The target was phosphoglycerate mutase from Bacillales.

Target sequence: MLLLILRHGQTEADILNVHEGRADYEMTETGHKQAKKMAQYISSKFNPNVVISSTMTRTKQTTEHIVKSLSTQVVYDQRLVEWNNGVLAGLKREEALKRYPMPPNGRPLTEAIEEGESELAFRHRVEEAIYEILEQYKDSDQILIVSHGGTISHLLNILLGYSITGGMIFPTADLGLHCIEIKEDKKIVRFLNYSLERFQ

Starting binder sequence: SVQDFFGDLLKALLEKFPDDYGIFLELDLDDDKPSVELAEERYLPPDFPFSEEEIEEYRSFVKSFLKEHGRESLYR

The two are predicted to dock like this:
């Protein structure tokens, strides 16, 4: 099985320099253009049997471009949405730093930001999603997941077997694509964070 | 463990190379026969944008990292 993991394209939050997370901004014209190019690439190299997308607008818009080139089933999964950043959602980054500064030693894994979710709760829902997806689609040749930077970092840590304290932050560019091959219990990284911006 | 070592290698690559470089290593996480090699061309884009010099710098960094950690046998 090939597991493809894709981040949505550039959004208006990037232009406005605001915290995005659960703030449901749309993709920019640039984001739509890059999503069309990534859709062409995916259809030329891969053949996903199912596309599983986060329910946020920016991932739905990305998924719409992907499925135009593919006659593939689309499933939406709320557990694939971005970190619930609570009070940060929609704030300008300068304002957020003043009002909600990061604690000196970081936030404990069990502590939620106000109106948000803890890192532990975030990873838990991502773990539940990926374990159930892999079981439900175990007979599929190729799965495409469309999600967000924070969620994708957790997906990669989970798939590669890193604990919440022992892993790393995996970066994903706008429309960055990861490829993991799963054969029974064996996992093979094929590539991480392929981005058309680098490749023009 | 080999898994922890691959985590250290990935962190080192992310620190050494630009964020938009990507990671073009195949990492086989099999507990019995783990391995590291350059990504297969069939998964790479048609217009692979890295020069021979960039590819060699990447390869040399990986080989040196494996040697420094006594893991040269992982490279395929």
């Amino acid at each position: 099985m090939l597991l493809l993991i894709l981040r949505h394209g550039q959004t208006e939050a990037d232009i406005l320099n605001v915290h995005e997370g659960r703030a449901d901004y749309e993709m920019t014209e640039t984001g739509h253009k890059q999503a069309k190019k990534m859709a062409q690439y995916i259809s030329s190299k891969f053949n996903p049997n199912v596309v599983i997308s986060s329910t946020m607008t920016r991932t739905k818009q990305t998924t719409e471009h992907i499925v135009k080139s593919l006659s593939t089933q689309v499933v939406y999964d709320q557990r694939l949405v971005e970190w619930n950043n609570g009070v940060l959602a929609g704030l300008k980054r300068e304002e957020a730093l003043k009002r909600y500064p990061m604690p000196p030693n970081g936030r404990p894994l069990t502590e939620a930001i106000e109106e948000g979710e803890s890192e532990l709760a975030f990873r838990h829902r991502v773990e539940e999603a990926i374990y159930e997806i892999l079981e439900q689609y175990k007979d599929s040749d190729q799965i495409l997941i469309v999600s967000h930077g924070g969620t994708i970092s957790h997906l990669l840590n989970i798939l590669l077997g890193y604990s919440i304290t022992g892993g790393m932050i995996f970066p994903t560019a706008d429309l960055g694509l990861h490829c993991i091959e799963i054969k029974e219990d064996k996992k093979i990284v094929r590539f991480l964070n392929y981005s058309l911006e680098r490749f023009q | 463990s080999v898994q922890d070592f691959f985590g250290d290698l990935l962190k080192a690559l992310l620190e050494k190379f630009p964020d938009d470089y990507g990671i073009f290593l195949e990492l086989d996480l099999d507990d019995d026969k783990p391995s590291v090699e350059l990504a297969e061309e069939r998964y790479l884009p048609p217009d692979f944008p890295f020069s021979e010099e960039e590819i060699e710098e990447y390869r040399s960094f990986v080989k040196s990292f494996l040697k420094e950690h006594g893991r040269e046998s992982l490279y395929r």

All structures and binding outcomes described here were computed, not measured.

The first design, L44F, was predicted to bind about as well as the starting binder, which remained the reference, the best design so far. Binder loop residue 44 hydrogen-bonded to target Lys45 through its backbone, which phenylalanine supplied just as leucine had.

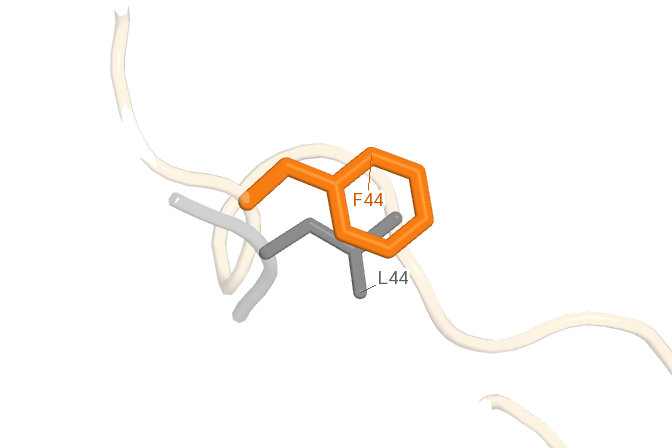
Close-up of L44F, with the old side chain gray and the new one orange; target residues, blue in close-ups, were too distant to draw here. Dashes in these pictures mark polar contacts in a single prediction; the description keeps to bonds found in a majority of the models.

Q3F/L10F/Y21Q/I23M came out far behind in the prediction. In the binder's first helix, Phe10 added packing against target Leu160 and Leu192, but Phe3 could not make the side-chain hydrogen bonds that Gln3 had offered the backbone of target Leu160 and Gly161. Binder Gln21 leaned on target Arg198, and Met23 kept isoleucine's contacts. The lost polar bonds may have outweighed the extra packing, though no edit was isolated.

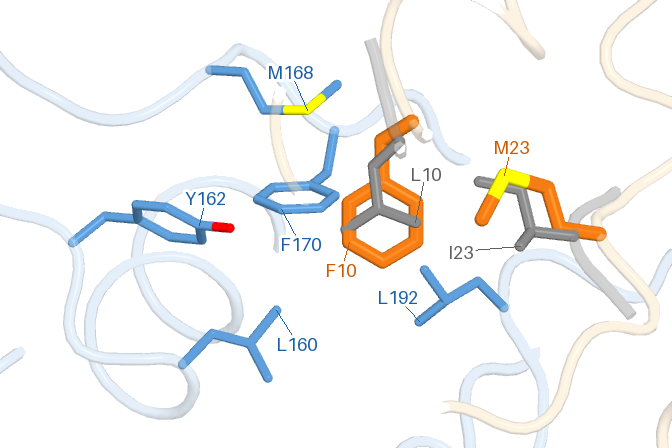
L10F and I23M beside target Leu160, Tyr162, Met168, Phe170 and Leu192.

Q3R left predicted affinity essentially unchanged and was not kept. Binder Arg3 gave up the hydrogen bond to target Gly161 but preserved the one to Leu160 and still lay against Tyr162. Another long hydrogen-bond donor apparently sufficed.

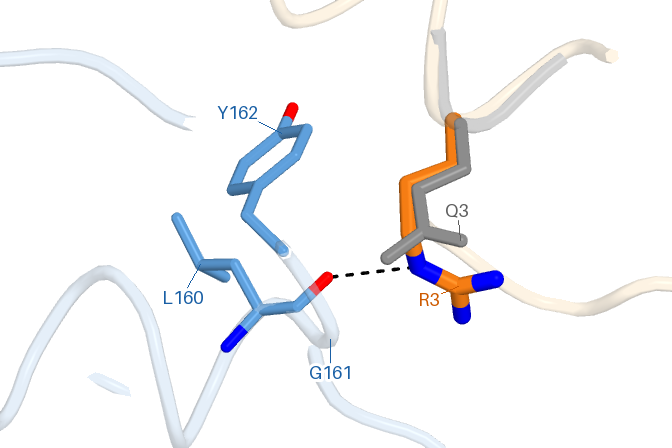
Q3R beside target Leu160, Gly161 and Tyr162.

L25K/R42M/L44I/P49D was predicted to destabilize the complex severely, and the binder could no longer be placed reliably. Binder Pro49 had rested on target Phe199, and Leu25 had grazed Val189 and Arg190. Putting charges at these nonpolar positions perhaps cost more than was gained by removing binder Arg42 from beside the like-charged target Arg190.

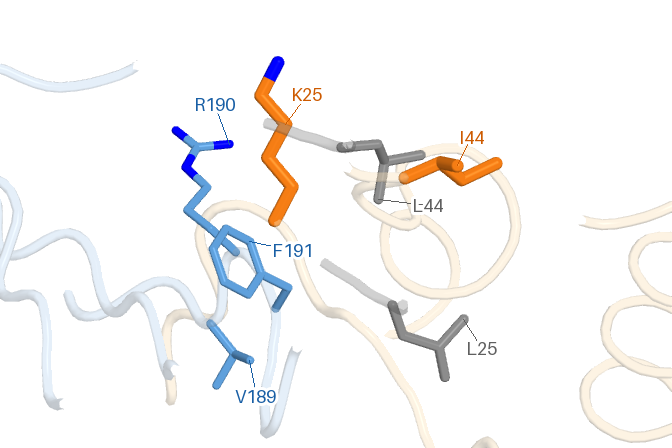
L25K and L44I laid onto the reference pose, with target Val189, Arg190 and Phe191.

I23A came out far ahead in the prediction and became the reference. Binder Ala23 kept its backbone hydrogen bond to target Leu192 while shedding isoleucine's packing there. Its loop neighbors changed partners: Asp19 let go of target Asn193, Asp20 formed a salt bridge with target Arg198, and Tyr21 settled against target Pro171, hydrogen-bonding to its backbone. The smaller side chain probably let the loop seat more favorably.

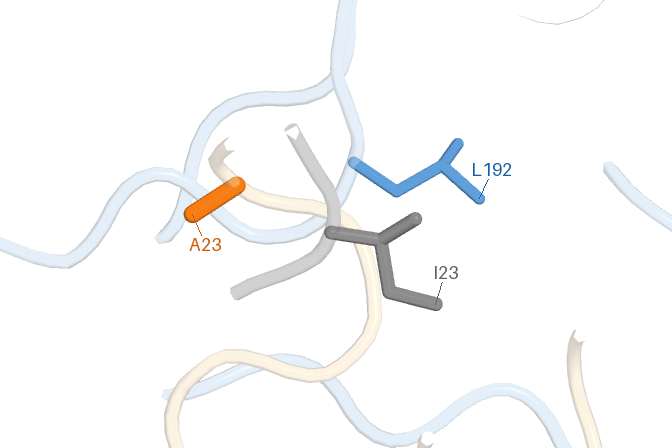
I23A beside target Leu192.

D47E made no appreciable difference in silico and was set aside. Neither acid at this binder loop position held a lasting contact with the target, so an extra methylene presumably had little to change.

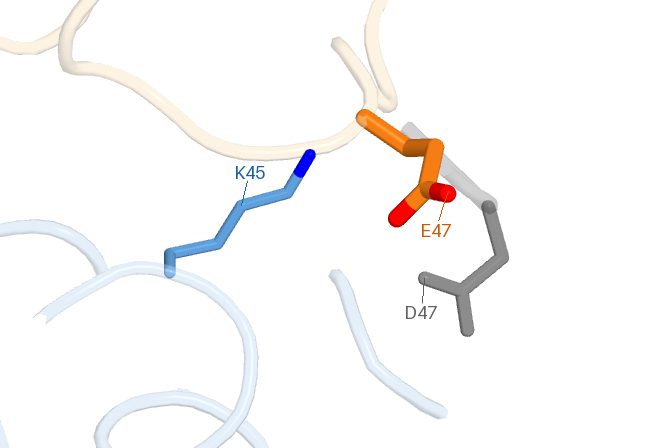
D47E near target Lys45, with the old binder laid onto the new pose.

D20E/L25Y/E26D/D28L was expected to reduce affinity. Binder Glu20 and Asp26 maintained the salt bridges to target Arg198 and Arg190, Leu28 still met target Ile188, and Tyr25 stayed marginal. Binder Ala23, however, lost its backbone bond to target Leu192, suggesting that the edits together had disturbed the alignment of the main chain.

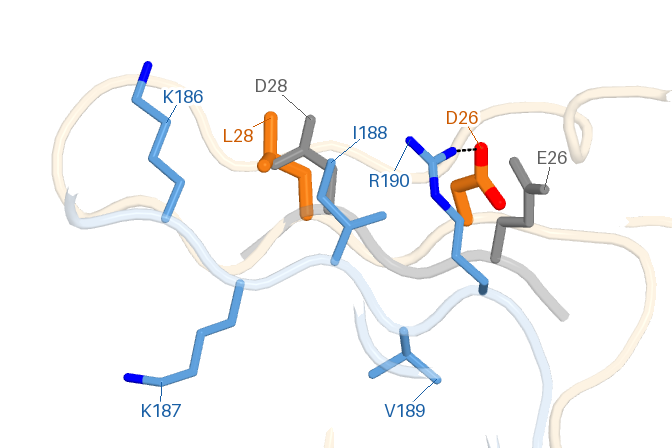
E26D and D28L along the target strand from Lys186 to Arg190.

With D19E, predicted binding stayed about level, and the reference stood. Binder Asp19 had only brushed target Asn193. The longer glutamate also reached toward target Arg198, but formed no salt bridge.

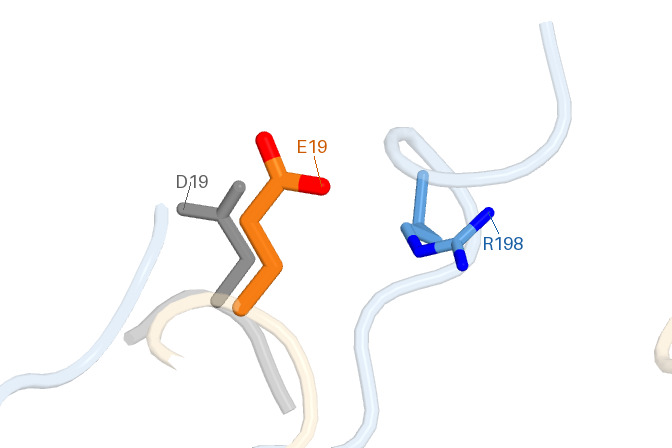
D19E near target Arg198.

A23I/F48D/F50G/S51D roughly tied with the reference in the prediction and was not adopted. Binder Gly50 lost phenylalanine's contact with target Arg198, Asp48 still touched target Phe199, and Asp51 stayed free. The restored Ile23 now lay against target Tyr194 and Arg198, keeping only its backbone bond to Leu192. This different seating may explain why isoleucine was tolerated here, though the contacts did not settle it.

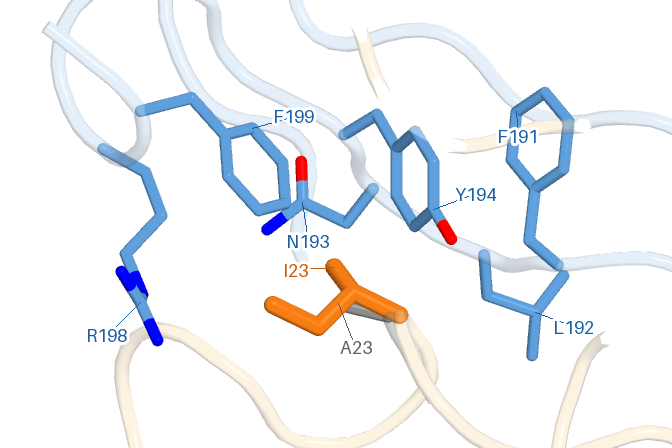
A23I among target Leu192, Tyr194, Arg198 and their neighbors.

Q3M/F6V/D20E/D28Y underperformed badly in silico, yielding no dependable bound structure. Methionine lacked the amide with which binder Gln3 had bonded to target Leu160 and Gly161. Binder Phe6 had only skimmed target Tyr162, but might have supported the binder's own fold. With the partners of target Arg198 and Ile188 also altered, the cause stayed open.

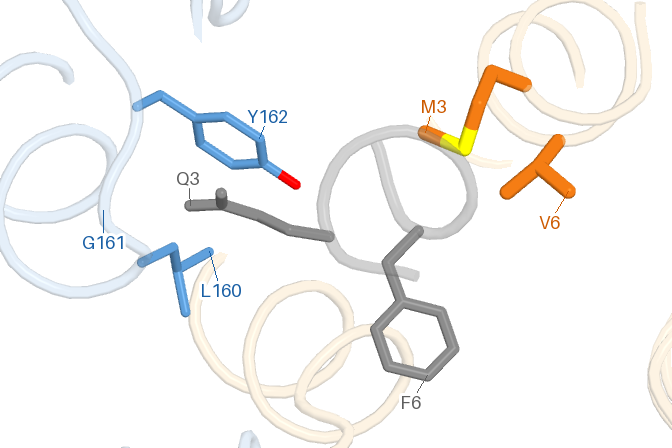
Q3M and F6V laid onto the reference pose, with target Leu160, Gly161 and Tyr162.

L29E was predicted to weaken binding. Just beyond the binder's strand, Leu29 had nestled against target Leu160 and Lys187 and paired with the Lys187 backbone. Glutamate hardly reached either residue, despite the lysine's opposite charge. Hydrophobic packing had likely held this stretch close enough for the backbones to bond.

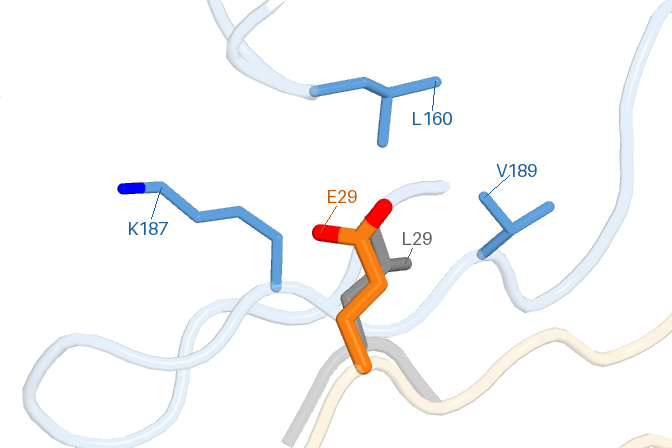
L29E beside target Leu160, Lys187 and Val189.

L44F, now made alongside Ala23, neither enhanced nor reduced expected affinity noticeably, so the reference stayed. Binder Phe44 touched target Tyr194 as leucine had, and added a backbone hydrogen bond to target Lys45 without evident benefit.

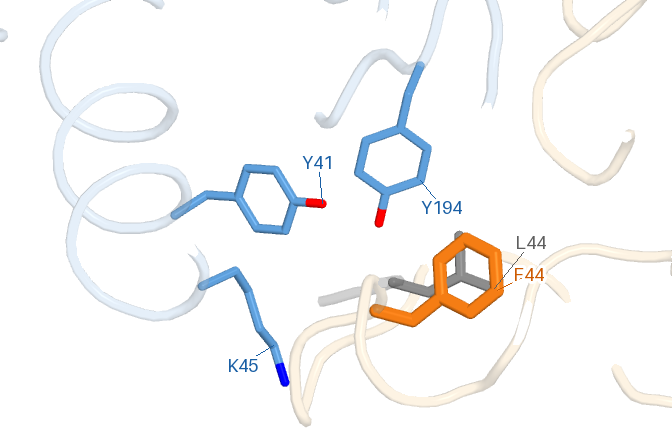
L44F beside target Tyr41, Lys45 and Tyr194.

For G22Q/D28P/L44Q/F50V, the prediction was a large loss of affinity, with no trustworthy placement of the binder. Binder Gly22 had bonded to the backbone of target Leu192, where a side chain might not fit, and proline at 28 could have distorted the strand beside target Ile188. The other edits changed hydrophobic partners of target Tyr194 and Arg198, so any of them could have contributed.

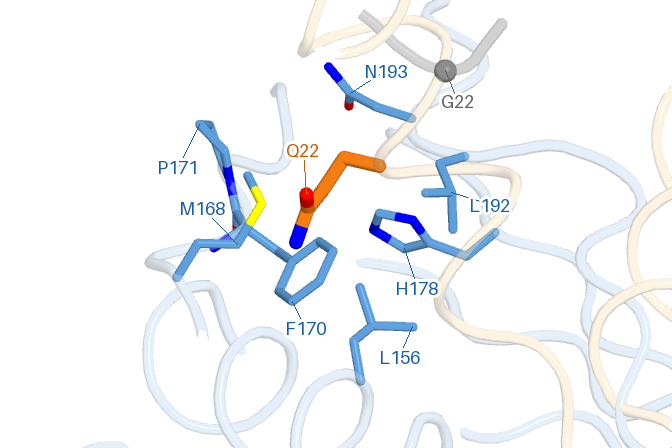
G22Q laid onto the reference pose, with target residues including Phe170, Pro171, Leu192 and Asn193.

A23V/L25F/E26N/Y43D came out behind in the prediction. Binder Tyr43 had lain against target Phe46, Arg190 and Phe191, with a backbone bond to Tyr41; aspartate exchanged all this for a salt bridge to Arg190. Binder Asn26 lost the bridge to that arginine, Val23 lost the backbone bond to target Leu192, and Phe25 remained peripheral. The new charge pair seemingly could not repay the combined losses.

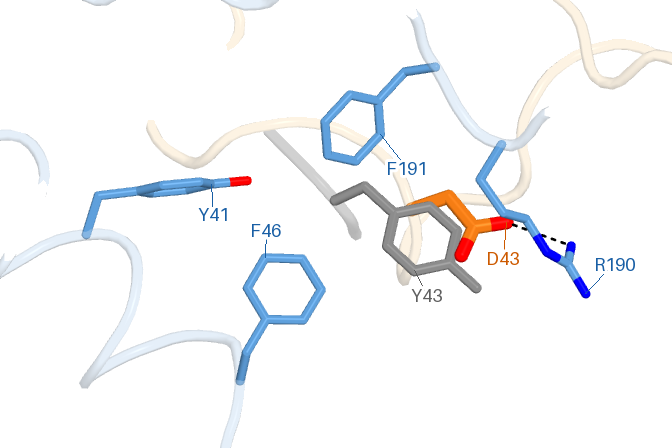
Y43D among target Tyr41, Phe46, Arg190 and Phe191.

L14Q/E26T/L44F/F48Y outperformed the reference in silico and replaced it. Binder Gln14 gave up packing on target Met168 but stayed against Pro171 and hydrogen-bonded to the Ile169 backbone. Binder Thr26 traded the salt bridge with target Arg190 for a bond to its backbone. Binder Phe44 again bonded to target Lys45, while Tyr48 left target Phe199. Since L44F alone had been neutral, the new bonds from Gln14 and Thr26 were plausible contributors, though neither was tested separately.

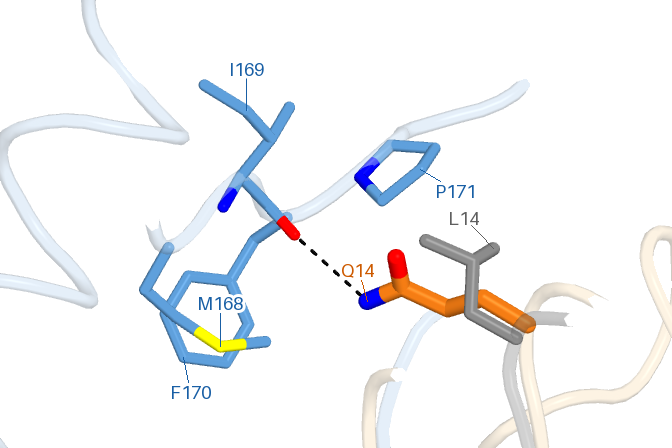
L14Q beside target Met168, Ile169, Phe170 and Pro171.

Q3Y/D20E/A23M/F50D was predicted to destabilize the complex and was dropped. Binder Glu20 and Met23 preserved their predecessors' contacts. Binder Tyr3, however, lost the bonds to target Leu160 and Gly161, and Asp50 did not engage target Arg198. An earlier design had tolerated losing Phe50, which made position 3 the likelier cause.

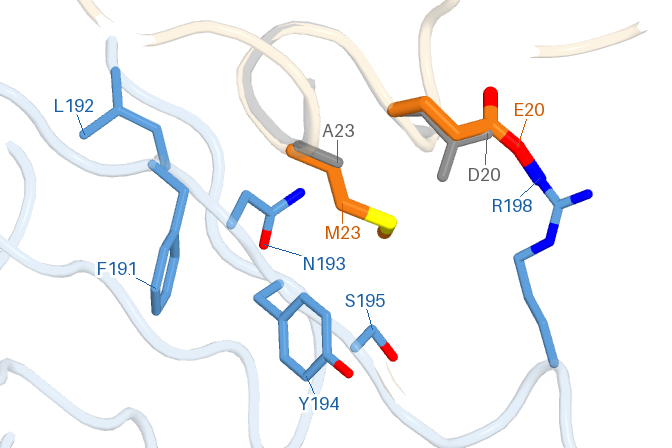
A23M and D20E near target Leu192, Tyr194, Arg198 and their neighbors.

The best design overall therefore carried L14Q/I23A/E26T/L44F/F48Y. It came out far ahead of the start in the prediction, with a confidently modelled interface.

Final binder sequence: SVQDFFGDLLKALQEKFPDDYGAFLTLDLDDDKPSVELAEERYFPPDYPFSEEEIEEYRSFVKSFLKEHGRESLYR

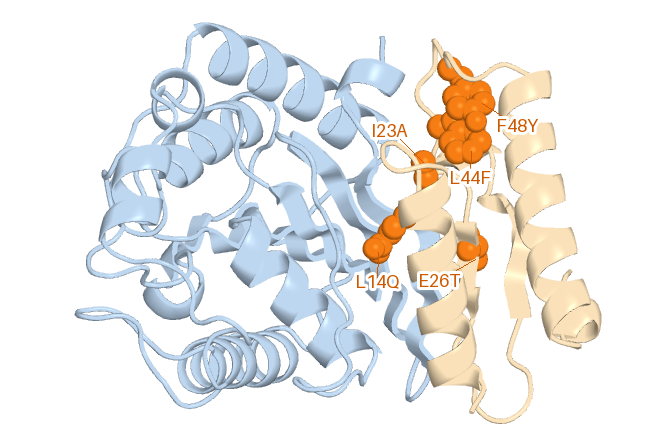
The final complex, with the target pale blue, the binder pale orange and side chains that differ from the start as orange spheres.

What the predictions favored was a binder that satisfied this target's exposed backbone. Binder Gly22, Ala23, Leu27 and Leu29 paired their main chain with target Leu192, Val189 and Lys187, while polar side chains at 3, 14 and 26 supplied further bonds to the target backbone. Glutamine or arginine suited position 3. Alanine at 23 gave the clearest predicted gain, although isoleucine was tolerated in one combination.

Around those bonds, the favored binder placed Leu10 on target Met168 and Phe170, Leu29 on Leu160, Tyr21 on Pro171, and Tyr43 on Phe46 and Phe191, with the binder's acidic Asp20 and Glu54 facing target Arg198. Conservative edits at binder positions 19, 44 and 47 mattered little alone. The predictions argued against an acid at 29 and, less certainly because the edits came in groups, against hydrophobic or aromatic residues at 3, a side chain at 22, proline at 28 and loss of the aromatic ring at 43.